User: An arginine on a target helix meets two acidic side chains of a 93-residue minibinder. The target is the Thoeris anti-defense 2-like domain-containing protein from Ligilactobacillus murinus.

Target sequence: MNIQQATRGASLNIQLGMRRKFWRKDKLVLKPTNTQNCTEMYREGKILSSRWNPNAEDLTANDWEVCAINAEENV

Starting binder: NISEEEFLRLIREAAKKKGLEALEELYNILVEHADKMSDEVREEAAEEIIDFAEGEKDKEKKAGYVLALAYLYGGAESALQMANQIAEKIKNQ

How do they fit together?

Expert: Target Arg8 forms salt bridges with Asp51 and Glu54 on binder helix 3, while binder helices 4 and 5 cover target Leu16. All structures and binding effects here are computed predictions rather than measurements. Each variant places substitutions in the template, the best binder so far.

User: What does E54D do?

Expert: Binder Glu54 lies against target Arg8 as well as pairing with its charge. The variant is a far poorer predicted binder, with no reliable docked position. Aspartate keeps the charge but is one carbon shorter, so reach probably matters.

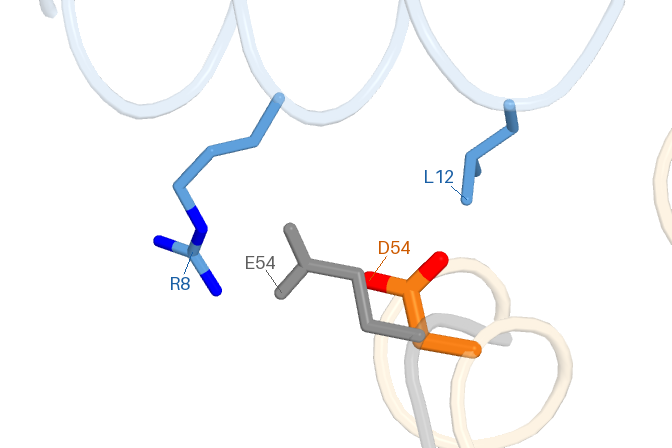
E54D overlaid on the template's pose near target Arg8 and Leu12, with the old side chain gray, the new one orange and target residues blue. These views use one predicted model apiece and draw its polar contacts as dashes; the text counts only contacts that most of the models share.

User: And L69K+Q81L?

Expert: Leu69, on binder helix 4, rests on target Leu16 and Val66; Gln81, on binder helix 5, hydrogen-bonds to target Asn70. The pair is predicted to destabilize the complex greatly, leaving its geometry uncertain. Burying lysine among hydrophobic groups could be costly, as could losing the hydrogen bond.

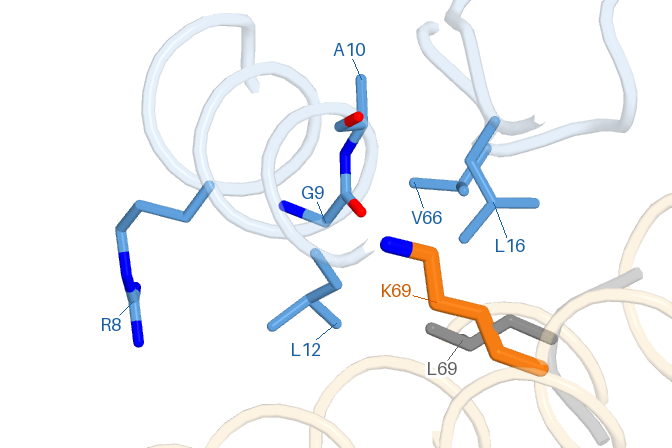
L69K overlaid on the template's pose near target Gly9, Leu12, Leu16 and Val66.

User: What about A70V+G74E?

Expert: On binder helix 4, Ala70 grazes target Leu16, and Gly74 skims target Ala71, Glu72 and Val75. Predicted binding is about unchanged, so the template stays. Binder Glu74 gains a salt bridge to target Arg19 and contact with Cys67. However, binder Tyr73 and Gln81 lose hydrogen bonds to target Arg19 and Asn70, so gains and losses may cancel.

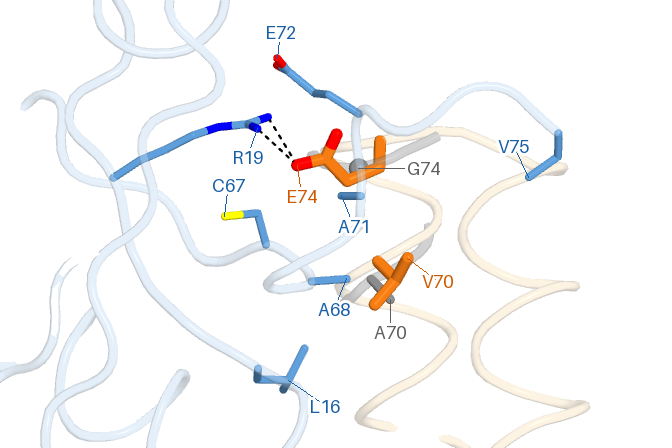
A70V+G74E with target Leu16, Arg19 and Cys67.

User: How does A70V+S78V fare?

Expert: Binder Ala70 brushes target Leu16, while Ser78, on binder helix 5, lightly meets target Ala68 and Asn70 through Glu72. This is a comparable predicted binder and is not kept. Neither valine makes more than glancing contact, which may explain the lack of gain.

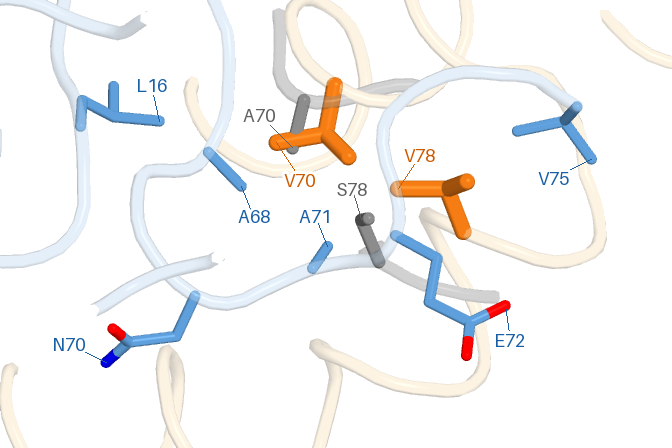
A70V+S78V with target Leu16, Ala71 and Glu72.

User: What happens with V66Q+G74E?

Expert: The binder's Val66, on helix 4, sits against target Leu12, Asn13 and Leu16; binder Gly74 hardly reaches the target. The combination is predicted to diminish binding. No dependable arrangement emerges, so contacts cannot show which substitution is responsible.

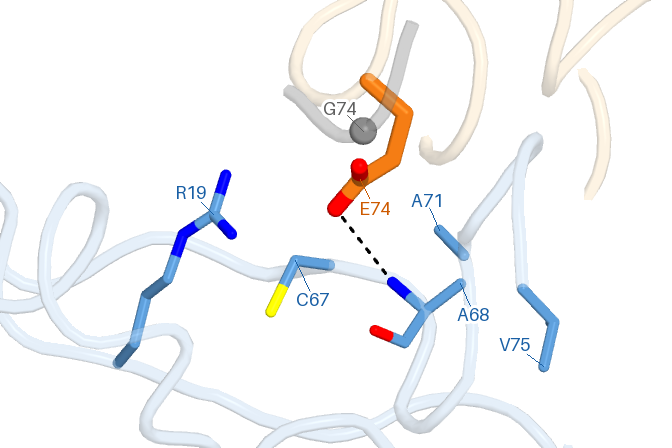
G74E with target Arg19, Cys67 and Ala68.

User: And V66R+G74L?

Expert: These replace the same binder residues, the valine against target Leu12, Asn13 and Leu16 and the glycine near the target's tail. The variant is a much poorer predicted binder and cannot be placed with confidence. Either larger side chain might crowd the interface.

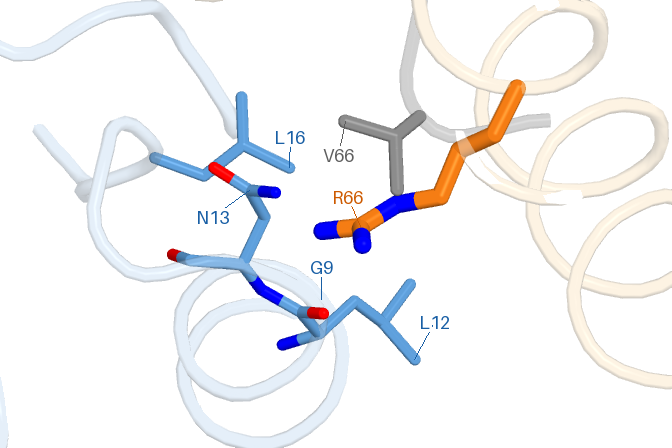
V66R overlaid on the template's pose near target Leu12, Asn13 and Leu16.

User: What about A46F+A70V?

Expert: Ala46, on binder helix 3, just reaches target Met1, as binder Ala70 does target Leu16. Together the substitutions are predicted to destabilize the complex, with no trustworthy pose. A70V is tolerated in two other pairings, so suspicion falls on the bulky phenylalanine, though it is not isolated.

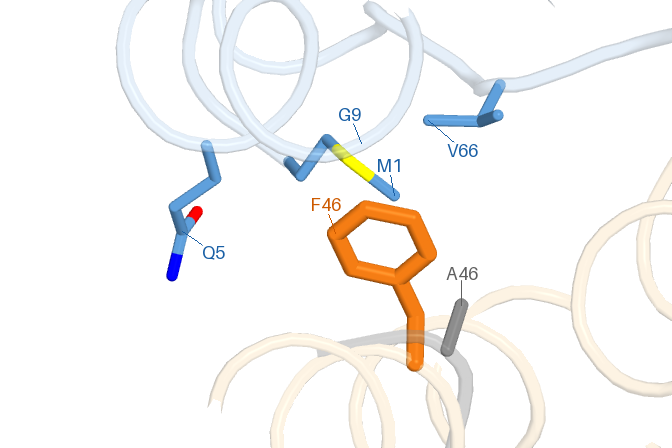
A46F overlaid on the template's pose near target Met1, Gln5 and Val66.

User: What does I2V+E43D do?

Expert: Binder Ile2 lies in a loop without lasting target contact, and Glu43, on binder helix 3, hydrogen-bonds to the backbone of target Met1. The variant is a better predicted binder and becomes the template. Binder Asp43 forms a salt bridge with target Lys21, while binder Val2 stays uninvolved and Gln81 loses its hydrogen bond. The new charge pair may help, but neither substitution can be credited alone.

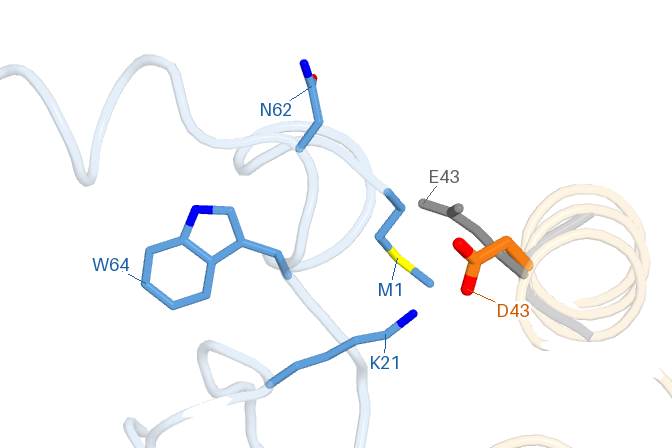
E43D with target Met1, Lys21 and Asn62.

User: How about V66R+L69S?

Expert: Binder Val66 contacts target Leu12, Asn13 and Leu16, and binder Leu69 contacts target Leu16 and Val66. This pair is predicted to diminish binding sharply, and its placement is unresolved. A long charged side chain and a small polar one probably suit this largely hydrophobic patch poorly.

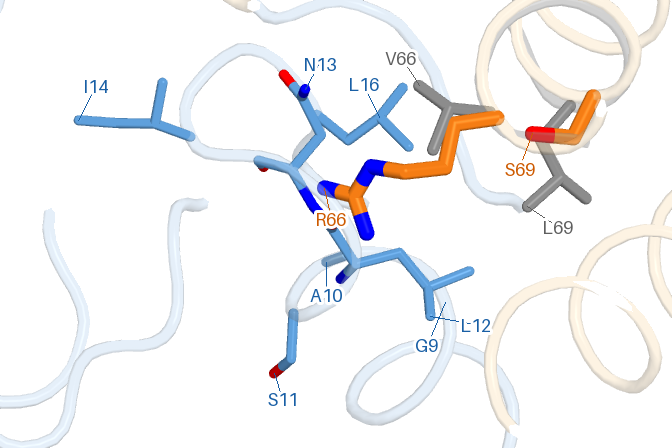
V66R+L69S overlaid on the template's pose near target Leu12, Asn13 and Leu16.

User: And V66Q+M82V?

Expert: Binder Val66 again starts against target Leu12, Asn13 and Leu16; Met82, on binder helix 5, covers target Gln15, Leu16 and Ala68. The pair is predicted to boost binding, and both carry forward.

Binder Gln66 still lies against target Leu12 and Asn13, now hydrogen-bonding to the former's backbone and to the latter, while binder Val82 keeps contact with target Leu16. Elsewhere, binder Leu69 reaches target Gly9, and binder Asp43 trades target Lys21 for the Met1 backbone. Glutamine plausibly satisfies polar groups that valine cannot, but its different result alongside G74E suggests that context matters.

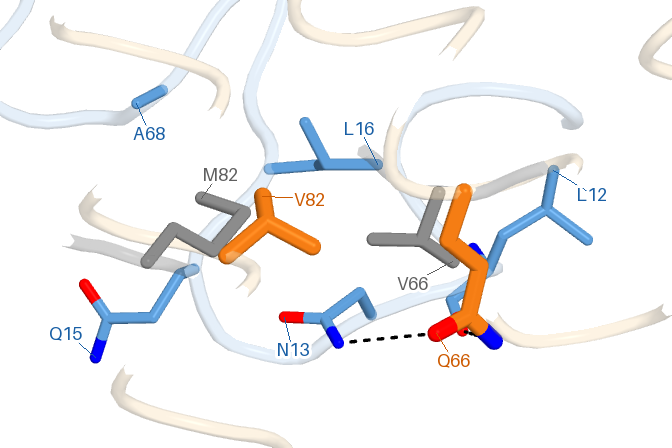
V66Q+M82V with target Leu12, Asn13, Gln15 and Leu16.

User: What does G74E do alone?

Expert: Binder Gly74 now faintly touches target Val66, Cys67 and Val75. Glutamate is predicted to destabilize the complex severely, with no convincing docking. This template may leave less room there, though the contacts do not explain why it was tolerated earlier with A70V.

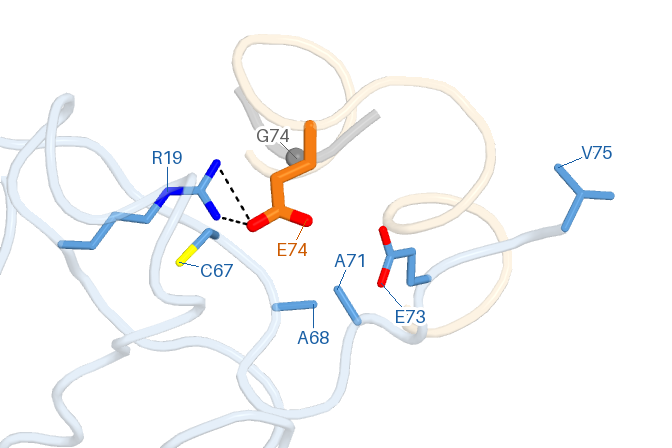
G74E with target Arg19, Cys67 and Val75.

User: What about L69I+Q85K?

Expert: Binder Leu69 nestles against target Gly9 and Val66. Gln85, on binder helix 5, hydrogen-bonds to target Asn13 and lies along Ile14 and Gln15. The result is a far poorer predicted binder without a settled pose. Isoleucine branches nearer the backbone and may fit badly, while lysine may forfeit the hydrogen bond.

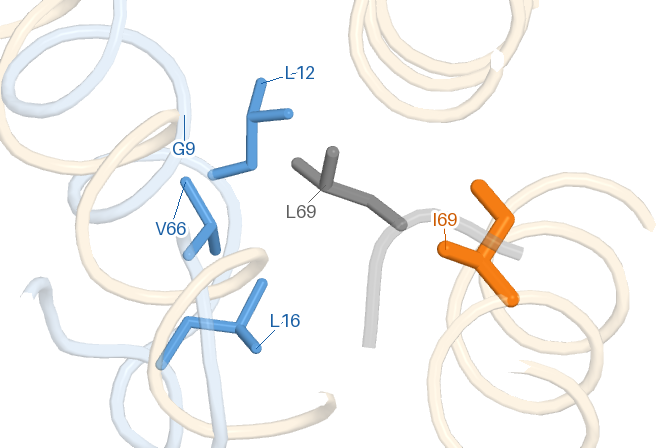
L69I overlaid on the template's pose near target Gly9, Leu16 and Val66.

User: How does D51S+E77K fare?

Expert: Binder Asp51 pairs with target Arg8, and Glu77, on binder helix 5, touches the similarly charged target Glu72. The variant is predicted to stabilize the complex and becomes the template. Binder Lys77 forms a salt bridge with target Glu72. Binder Ser51 scarcely meets target Arg8, but binder Glu47 takes over that bridge. Turning repulsion into attraction is a plausible benefit, although the substitutions are not separated.

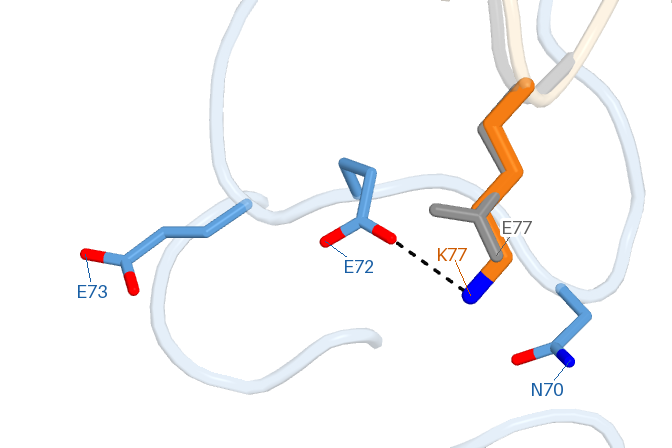
E77K with target Asn70, Glu72 and Glu73.

User: And E47D+G55K?

Expert: On binder helix 3, Glu47 hydrogen-bonds to target Gln5 and pairs with Arg8, whereas binder Gly55 has no persistent target partner. These substitutions are predicted to diminish binding. Binder Asp47 keeps both interactions and Lys55 adds none, so the contacts leave the loss unexplained.

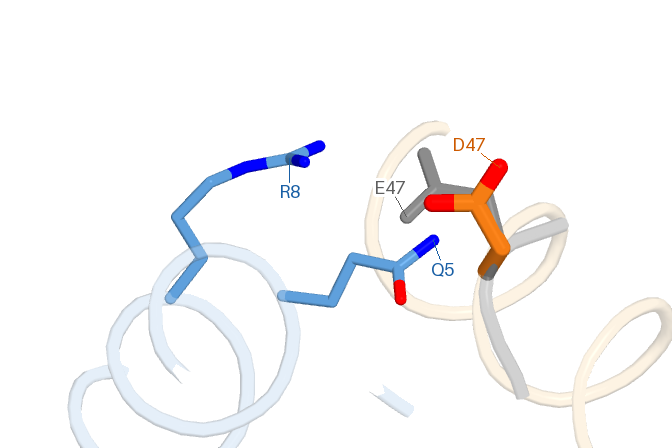
E47D with target Gln5 and Arg8.

User: What does Q85K do alone?

Expert: Binder Gln85 hydrogen-bonds to target Asn13 and rests on Ile14 and Gln15. The variant is a poorer predicted binder. Lysine preserves the packing but loses the hydrogen bond, suggesting that the amide matters.

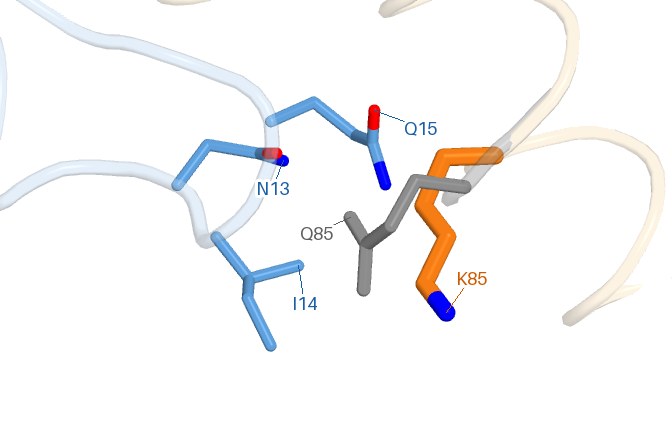
Q85K with target Asn13, Ile14 and Gln15.

User: What about A22V?

Expert: Ala22, on binder helix 2, makes no consistent target contact. The substitution is predicted to boost binding and joins the template. Valine also stays clear of the target, so contacts offer no explanation; an effect on the binder's own packing is possible.

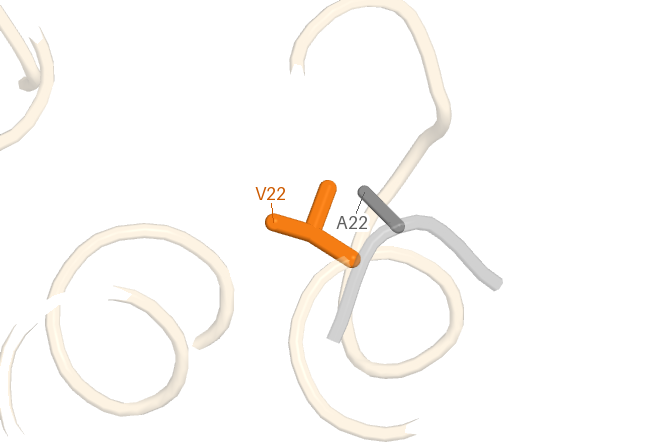
A22V, with no target residue close enough to draw.

User: And Q85K on this template?

Expert: Binder Gln85 still bonds to target Asn13 and lies along Ile14 and Gln15. Lysine is again predicted to destabilize the complex, so glutamine stays. The packing survives and the hydrogen bond disappears, supporting the same inference.

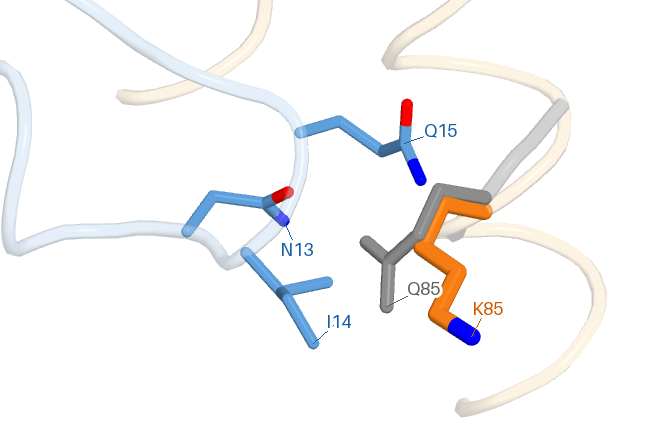
Q85K beside target Asn13, Ile14 and Gln15.

User: Which design is best overall?

Expert: The template carrying I2V+A22V+E43D+D51S+V66Q+E77K+M82V is a far better predicted binder than the start, with a confidently modelled interface.

Its sequence: NVSEEEFLRLIREAAKKKGLEVLEELYNILVEHADKMSDEVRDEAAEEIISFAEGEKDKEKKAGYQLALAYLYGGAKSALQVANQIAEKIKNQ

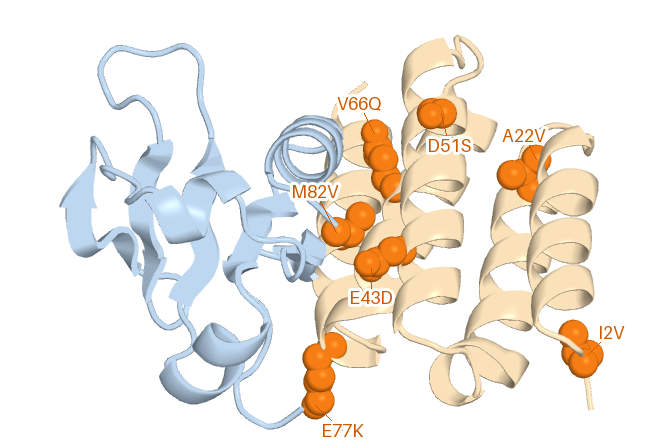
The whole final complex, with the target pale blue, the binder pale orange and side chains differing from the start as orange spheres.

User: What does this target want from a binder?

Expert: On binder helix 3, the predictions favor glutamates at 47 and 54 around target Arg8, with nonpolar Ile50 and Ala53 covering target Gly9 and Leu12. Binder Asp43 and a small Ala46 meet target Met1.

On binder helix 4, they favor Leu69 against target Gly9 and Val66, and Tyr73 against target Met1 and Glu65. The amides of binder Gln66, adopted together with Val82, and Gln85 both hydrogen-bond to target Asn13. On binder helix 5, Val82 covers target Leu16, and Lys77, adopted with Ser51, lies against target Glu72, although their salt bridge is absent from the final model.

The predictions argue against shortening binder Glu54, putting lysine at 85 or, in the later template, putting glutamate at 74. With less certainty, because the evidence comes from paired substitutions, they also disfavor arginine at binder position 66, phenylalanine at 46, aspartate at 47, and lysine, serine or even isoleucine in place of Leu69.